An acidic protein surface poses a mixed problem for a binder: its carboxylates resist burial unless they find polar partners, while the hydrocarbon between them favors being covered. The target here, an acyl carrier protein from Bacillota, has such a surface, and the binder is an antibody Fv. All structures and outcomes described are computed predictions rather than measurements, and real binding may differ.

Target sequence: MTEEVILEKIIALIKKQRSRIDFDITEKTALKDDLGVDSIELVEFVINIEDEFGIDIPDEDVDGMVSMGDMLNYLVKRLNQS

Starting design: VH: QVQLQESGPGLVKPSETLSLTCTVSGFSLTLHYGHWVRQAPGKGLEWLGVISTNGRTSYNTPFTSRLTISVDTSKNQFSLKLSSVTAADTAVYYCARTHARALAHWGQGTLVTVSS VL: EIVLTQSPDFQSVTPKEKVTITCRASQSVGKLLHWYQQKPDQSPKLLIKHASTLESGIPSRFSGSGSGTDFTLTINSLEAEDAATYYCQQYYGTSYTFGQGTKLEIK

Folding the sequences together gives this model.
């Protein structure tokens, strides 16, 4: 699965979870500051990612993420593990 | 296809350590959490603990002093050790794997009896 | 610690009837709750995830609802094979505790 496909899937999941987005979502979009998610919403988003990509993501791995790019880079790394 | 299989002794003496292994196939323990759940005869399900993809563990509060869960990713195995067992620890022990935090895949279970 | 209390503990039911099982959490868990079915001498089977999402392969007569502290599993038009024990499970934080179970028997 290419990095571009992964990014497209992540953006689609955000749009599904949030019914109104009035700006373009990019790799630089901040997960908390730009998307305005609270703790429960962040957990729900991560679970949607786990469901889409078929992996489990520890909460502490998410704690270090600031941007969409951080999540994207994390997923690229995790999906290439064997 | 995803498979989990519990293995270990079916009989353990009181005060000894109960030791079980879950052998998995069809997935990698670097990608999915592993759980242990038990069920005493005629009783409900009791969650014991989880080992995450980075090797961190979380245990149900009553077991924190007696329970160790570990993983050997090279063998696709994770294990349970429960020390100082009593008759109250007699149960069917299940291992399970998550999908989106749900326990979607279960082993068949193995009965462990604690008796002299 | 989050405690899940199910109601009822036991229910004797007639085929084709609607059955409702409840699960109450001691504090809010959002939608972070699953339902499982366990038949005698079998491993538990996932039915409903995230309060209301039906697991693949589960008959559409099963549904789940609720959020926060109050959750419901519904079986519309019960079938004989639905005789089993049903468990809710919360997964908020690092804890994955189960309710005490609800046993359904067929009249």
């Amino acid at each position: 699965m290419t990095e571009e496909v992964i990014l497209e899937k992540i953006i689609a999941l955000i749009k599904k979870q949030r019914s109104r987005i009035d700006f373009d979502i990019t790799e630089k979009t901040a997960l908390k500051d730009d998307l305005g998610v609270d703790s429960i919403e962040l957990v729900e988003f991560v679970i949607n990612i786990e469901d889409e990509f078929g992996i489990d993501i520890p909460d502490e791995d998410v704690d270090g993420m600031v941007s969409m790019g951080d999540m994207l880079n994390y997923l690229v790394k995790r999906l290439n593990q064997s | 296809q995803v498979q989990l299989q519990e293995s270990g002794p079916g009989l353990v003496k009181p005060s000894e350590t109960l030791s079980l292994t879950c052998t998995v196939s069809g997935f990698s323990l670097t990608l999915h959490y592993g759980h242990w759940v038990r069920q005493a005869p005629g009783k409900g399900l009791e969650w014991l603990g989880v080992i995450s993809t980075n090797g961190r563990t979380s245990y149900n509060t009553p077991f924190t002093s007696r329970l160790t869960i570990s993983v050997d990713t090279s063998k696709n195995q994770f294990s349970l050790k429960l020390s100082s067992v009593t008759a109250a620890d007699t149960a069917v022990y299940y291992c399970a794997r998550t999908h989106a935090r749900a326990l979607a895949h279960w082993g068949q279970g193995t009965l462990v009896t604690v008796s002299s | 610690e989050i405690v899940l209390t199910q109601s009822p503990d036991f229910q004797s039911v007639t085929p084709k009837e609607k059955v409702t099982i409840t699960c109450r959490a001691s504090q809010s868990v959002g939608k972070l709750l699953h339902w499982y079915q366990q038949k005698p001498d079998q491993s538990p089977k996932l039915l409903i995830k995230h309060a209301s999402t039906l697991e693949s392969g589960i008959p559409s007569r099963f549904s789940g609802s609720g959020s926060g502290t109050d959750f419901t599993l519904t079986i519309n038009s019960l079938e004989a094979e639905d005789a089993a024990t049903y468990y809710c499970q919360q997964y908020y934080g690092t804890s994955y505790t189960f309710g005490q179970g609800t046993k359904l028997e067929i009249k």

The site runs from a target helix bearing I40, V43, E44, I47, E50 and D51, through a loop from G54 to P58, to D59 and E60, with R78 and S82 nearby. Binder residues are marked VH or VL, and unmarked residues belong to the target. Numbering is sequential along each chain. Each trial is compared with the parent, the best design so far.

Would VH A100M + VH R101W hurt how the binder sticks to the target?

Result: Yes, it is predicted to hurt badly. In the parent's CDR-H3, the alanine rests against D51, while the arginine lies on I47, forms salt bridges with E50 and D59, and hydrogen-bonds to the I57 backbone. The variant cannot be placed reliably. Lost charge and added bulk are both plausible causes.

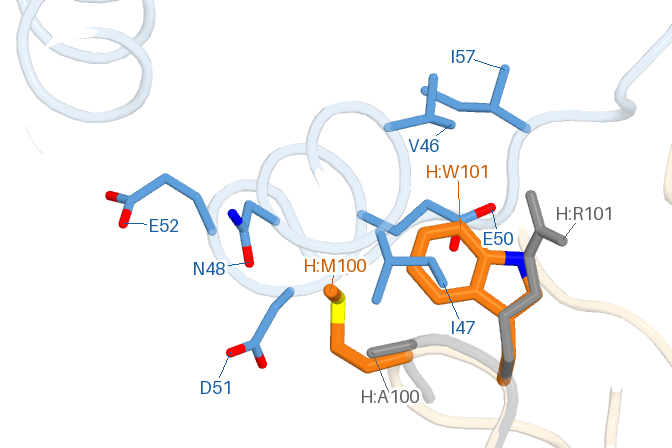
VH R101W and VH A100M laid onto the parent's pose near I47, E50 and D51, with old side chains gray, new ones orange and target residues blue. Here and below, any dashes link polar atoms that lie close in one sampled model; the text counts only contacts that most of the models share.

Is the binder worse than its parent after VH T30Y + VH N54I?

Result: Yes, it is expected to bind worse. VH T30 hydrogen-bonds to R78 through its backbone, and VH N54, in CDR-H2, touches P58 and hydrogen-bonds to E60. An isoleucine side chain cannot make that bond, but the variant's pose is uncertain and either change could be responsible.

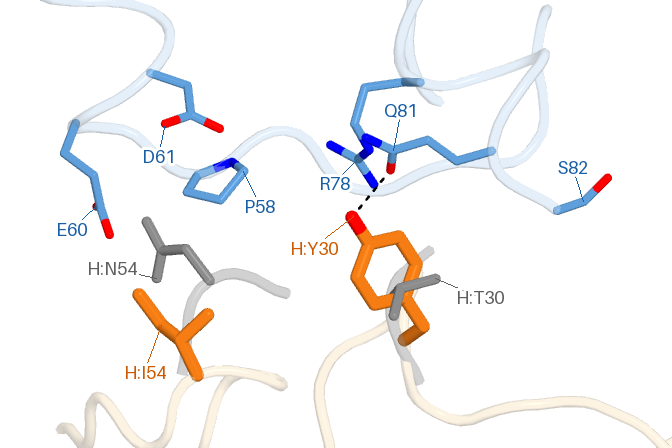
VH T30Y and VH N54I with P58, E60 and R78.

How would binding shift with VH L31A + VL L32Y?

Result: It is predicted to weaken greatly. The VH leucine covers I55 and the VL leucine covers V43. Alanine may leave a gap and tyrosine may crowd the helix, though no dependable pose emerges to support either idea.

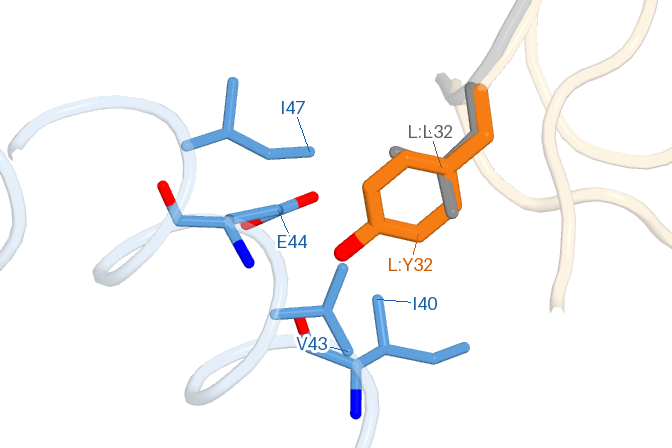
VL L32Y laid onto the parent's pose beside I40, V43, E44 and I47.

Would VH T98N + VL Y92L hurt binding?

Result: No, it is actually predicted to help, and both changes carry forward. The asparagine keeps a hydrogen bond to D56, and the leucine, in CDR-L3, keeps contact with I40. Around them, VH L31 reaches S82 and VH A100 takes over packing against E50 from VH R101, while VH H99 leaves D51 for G54. The gain may reflect this resettling, and neither change can claim it alone.

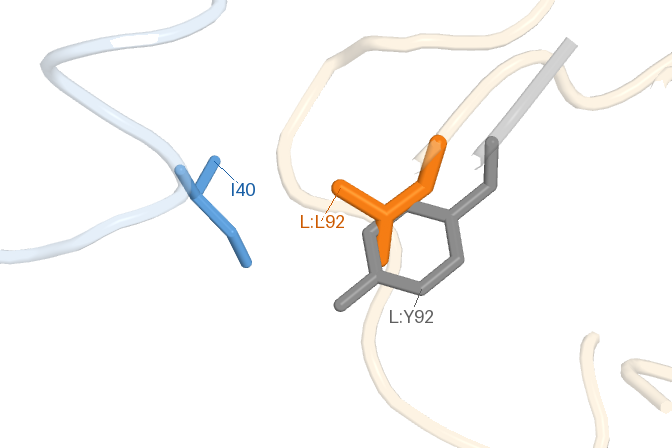
VL Y92L next to I40.

Does VL Y96V make a worse binder than the parent?

Result: No, it is expected to bind better and becomes the parent. Neither residue at this CDR-L3 position steadily touches the target. Elsewhere, VH H99 regains its hydrogen bond to D51, and VL L32 and VL H50 settle against I47 as VL Y91 leaves it. The effect seems indirect, perhaps because a smaller side chain lets neighboring loops adjust.

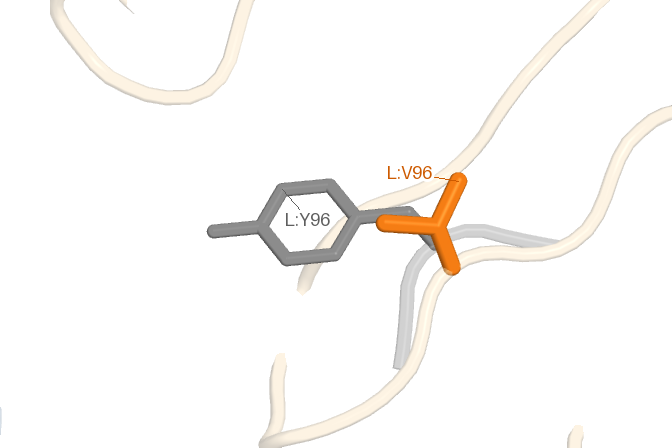
VL Y96V, with no target residue close enough to draw.

What would happen to binding if the binder took on VL L92V?

Result: It is predicted to weaken. The leucine now spans I40 and V43, whereas valine holds neither steadily. Both are hydrophobic, so the likely difference is reach: valine is one carbon shorter.

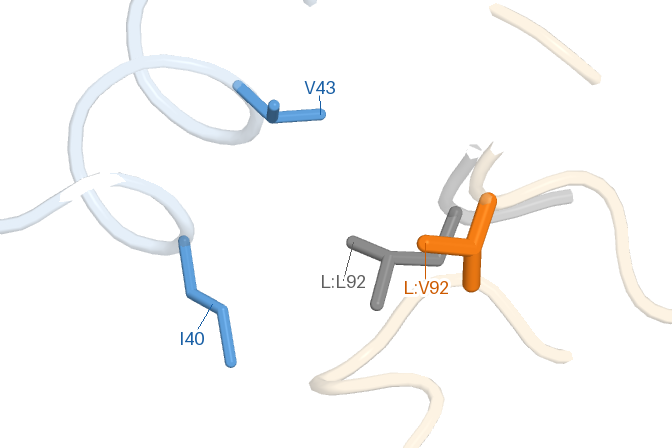
VL L92V opposite I40 and V43.

Would VH T53V + VH R101D loosen the binder's hold?

Result: Yes, the predicted loss is large. VH T53 only grazes the target, but VH R101 lies on I47 and pairs with D59. The variant has no trustworthy pose. Repulsion between the new aspartate and nearby target acids is a reasonable suspect, although the pair does not isolate it.

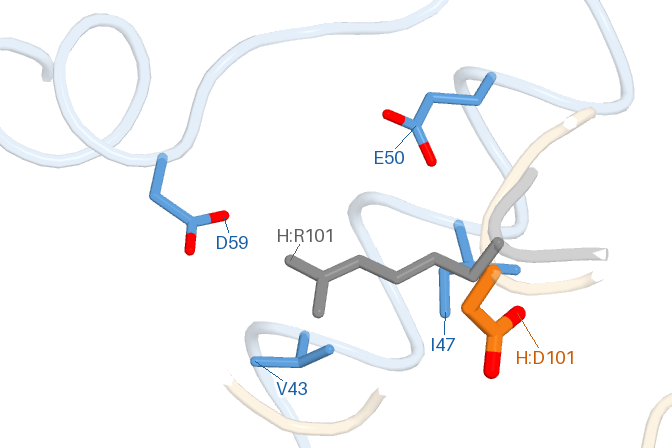
VH R101D laid onto the parent's pose among V43, I47, E50 and D59.

Is the binder worse after VL K31R + VL L92W?

Result: Yes, it is expected to bind far worse. VL K31, in CDR-L1, bonds to E44 through its backbone; the arginine instead hydrogen-bonds to N48 and forms a salt bridge with D51. The tryptophan keeps I40 but loses V43, VL L32 also leaves V43, and VH R101 leaves I47. New polar bonds apparently do not repay uncovering the helix's hydrophobic face.

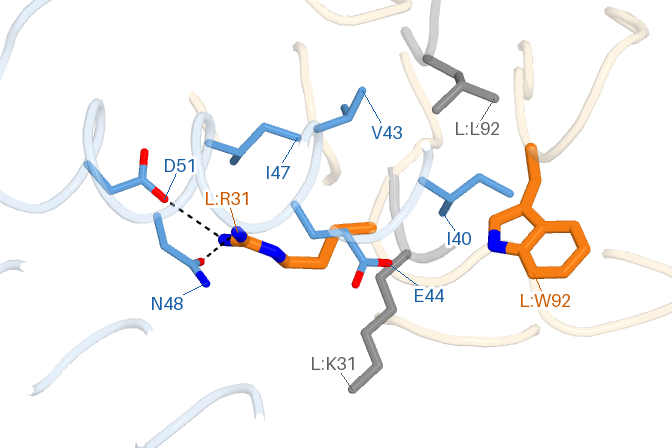
VL K31R and VL L92W along I40, V43, E44, I47, N48 and D51.

How would binding shift with VH R101T alone?

Result: It is predicted to weaken sharply, with no reliable pose. Arginine offers a long hydrocarbon stem to I47 and a positive tip to D59. Short, neutral threonine probably does neither job, which suggests that losing the arginine is costly even without added repulsion.

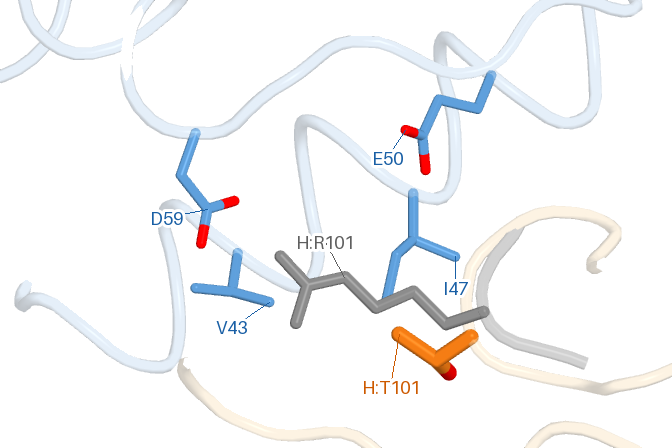
VH R101T laid onto the parent's pose near V43, I47, E50 and D59.

Would VH A100N hurt how the binder sticks?

Result: Yes, it is predicted to hurt a great deal. Alanine fits against E50 and D51 while its backbone bonds to D56. Asparagine still touches D51 and bonds to the I47 backbone, but gives up E50 and D56. VH H99 also loses its bond to D51, and VL L92 slips off V43. The space seems too tight for the larger side chain.

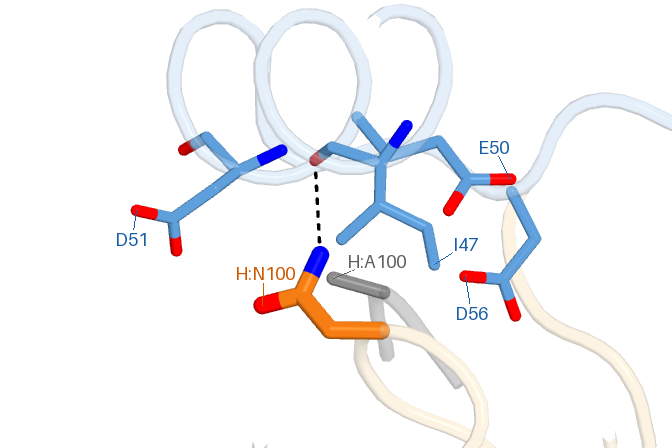
VH A100N amid I47, E50, D51 and D56.

Is the binder worse than the parent after VH H99L + VL K31R?

Result: No, it is expected to bind better, and both changes are kept. The leucine gives up histidine's contacts with D51 and lies against G54 and I55. The arginine keeps the backbone bond to E44 and now leans on that residue too. VH A100 gains I47 and VH R101 gains V43, so better hydrophobic coverage may explain the improvement. This also hints that the earlier loss with VL K31R depended on the accompanying tryptophan.

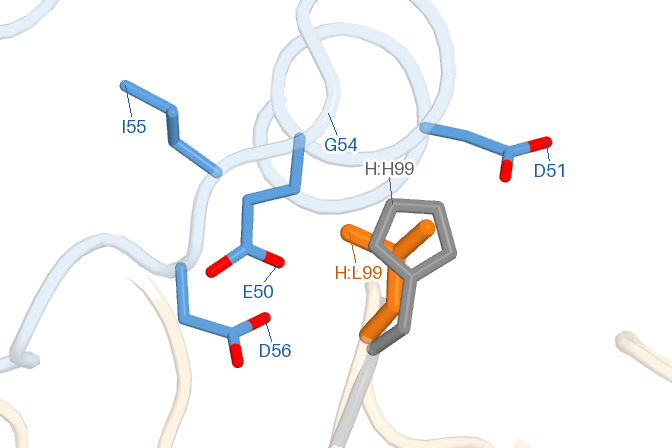
VH H99L beside D51, G54, I55 and D56.

How would binding respond to VH R56K?

Result: Predicted binding hardly shifts, and the parent stays. Lysine preserves both the packing and the salt bridge with E60, so either long, positive side chain seems to suit this CDR-H2 position.

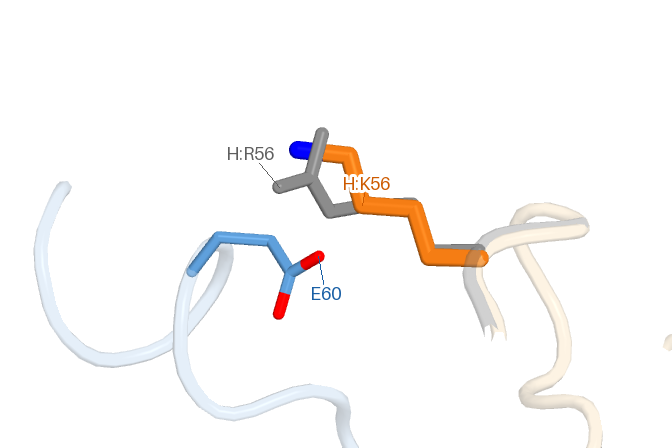
VH R56K facing E60.

Would VH Y33N + VL R31K hurt binding?

Result: Yes, a large loss is predicted. The CDR-H1 tyrosine lies across D56 and P58 and hydrogen-bonds to the I57 backbone; asparagine retains only the D56 contacts. The lysine keeps its backbone bond to E44 without packing there, and contacts from VH L99 to I55 and VH R101 to V43 disappear. Both changes may contribute.

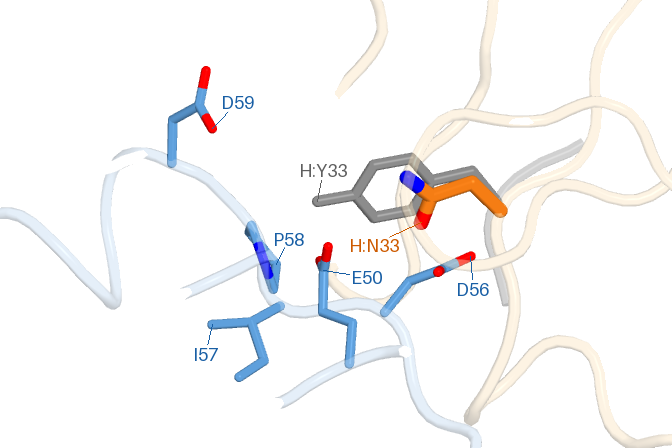
VH Y33N near D56, I57 and P58.

Does VH Y33S + VL G30S leave a worse binder than the parent?

Result: Yes, it is expected to bind much worse. The VH serine keeps only the backbone bond to D56, and CDR-H3 loses contacts with V43, I47 and I55. The VL serine adds a hydrogen bond to E44, which apparently cannot make up for the missing ring.

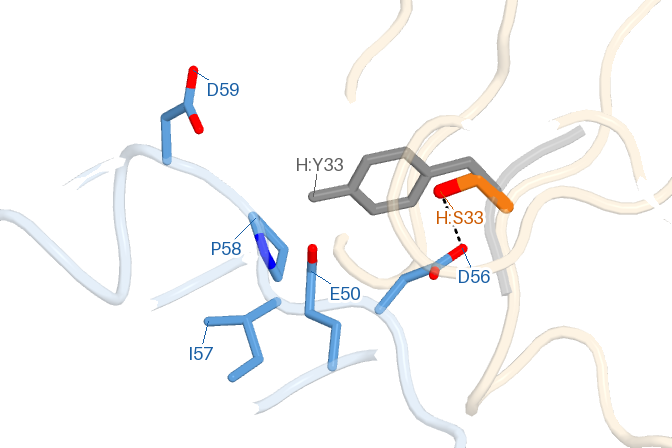
VH Y33S alongside D56, I57 and P58.

How would binding shift if the binder took on VH L99S?

Result: It is predicted to stay about the same, so the parent is retained. Serine drops the packing on G54 and I55 and merely brushes D56, but VH H32 now touches and hydrogen-bonds to D56, perhaps compensating. The leucine's own contacts therefore look dispensable.

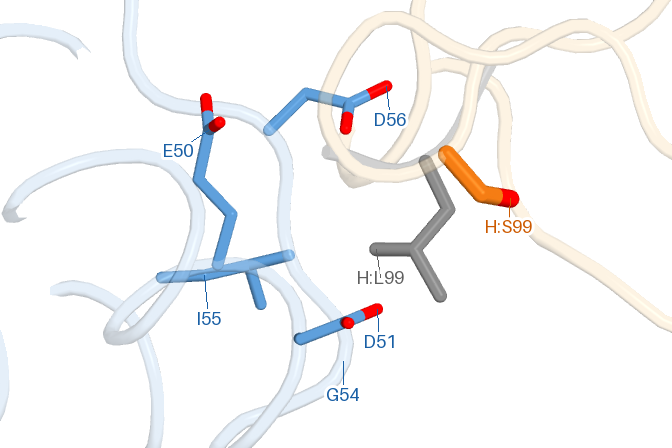
VH L99S with G54, I55 and D56.

Would VH Y33N + VH S52Y weaken the binder's grip?

Result: Yes, it is predicted to weaken severely. Asparagine again loses I57 and P58. The new CDR-H2 tyrosine reaches P58 and hydrogen-bonds to D59, where serine made no lasting contact, yet VH L99 loses I55 and VH A100 loses I47 and E50. A ring supplied from another position does not seem to replace the original.

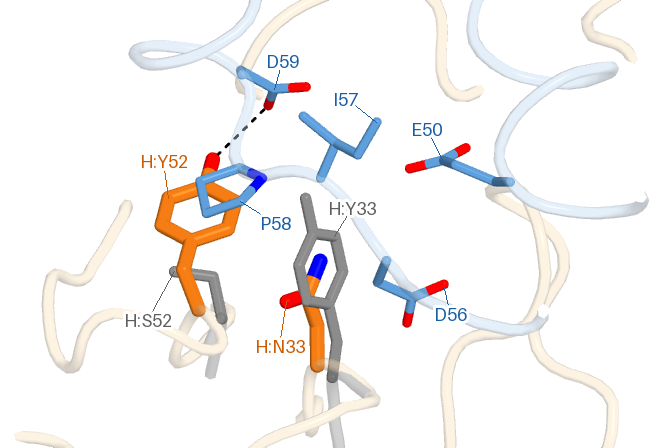
VH Y33N and VH S52Y around D56, I57, P58 and D59.

The best design overall carries VH T98N + VH H99L + VL K31R + VL Y92L + VL Y96V. It is predicted to bind far better than the start, and its interface is modelled with confidence.

Final design: VH: QVQLQESGPGLVKPSETLSLTCTVSGFSLTLHYGHWVRQAPGKGLEWLGVISTNGRTSYNTPFTSRLTISVDTSKNQFSLKLSSVTAADTAVYYCARNLARALAHWGQGTLVTVSS VL: EIVLTQSPDFQSVTPKEKVTITCRASQSVGRLLHWYQQKPDQSPKLLIKHASTLESGIPSRFSGSGSGTDFTLTINSLEAEDAATYYCQQYLGTSVTFGQGTKLEIK

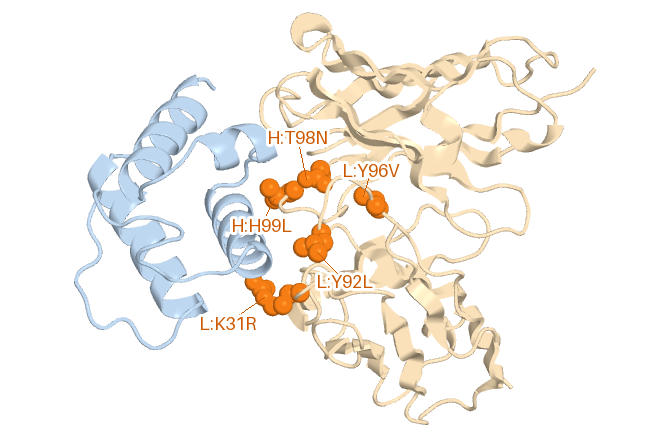
The whole final complex, with the target pale blue, the binder pale orange and side chains that differ from the start as orange spheres.

The predictions favor a binder that meets this target's acids while covering its hydrophobic helix face and holding its loop. At the center, they favor arginine at VH 101 for V43, I47 and D59, and small alanine at VH 100. Tyrosine at VH 33 appears to anchor D56 through P58, although it is only replaced alongside other changes. Leucine at VL 92 reaches I40 and V43, and the leucines at VL 32 and VH 31 look worth keeping. VH 56 accepts arginine or lysine opposite E60, VH 99 accepts leucine or serine, and VL 96 does better with valine than tyrosine. The predictions argue against removing the central arginine or tyrosine, enlarging VH 100, shortening the leucine at VL 92, or trading hydrophobic coverage for extra polar bonds.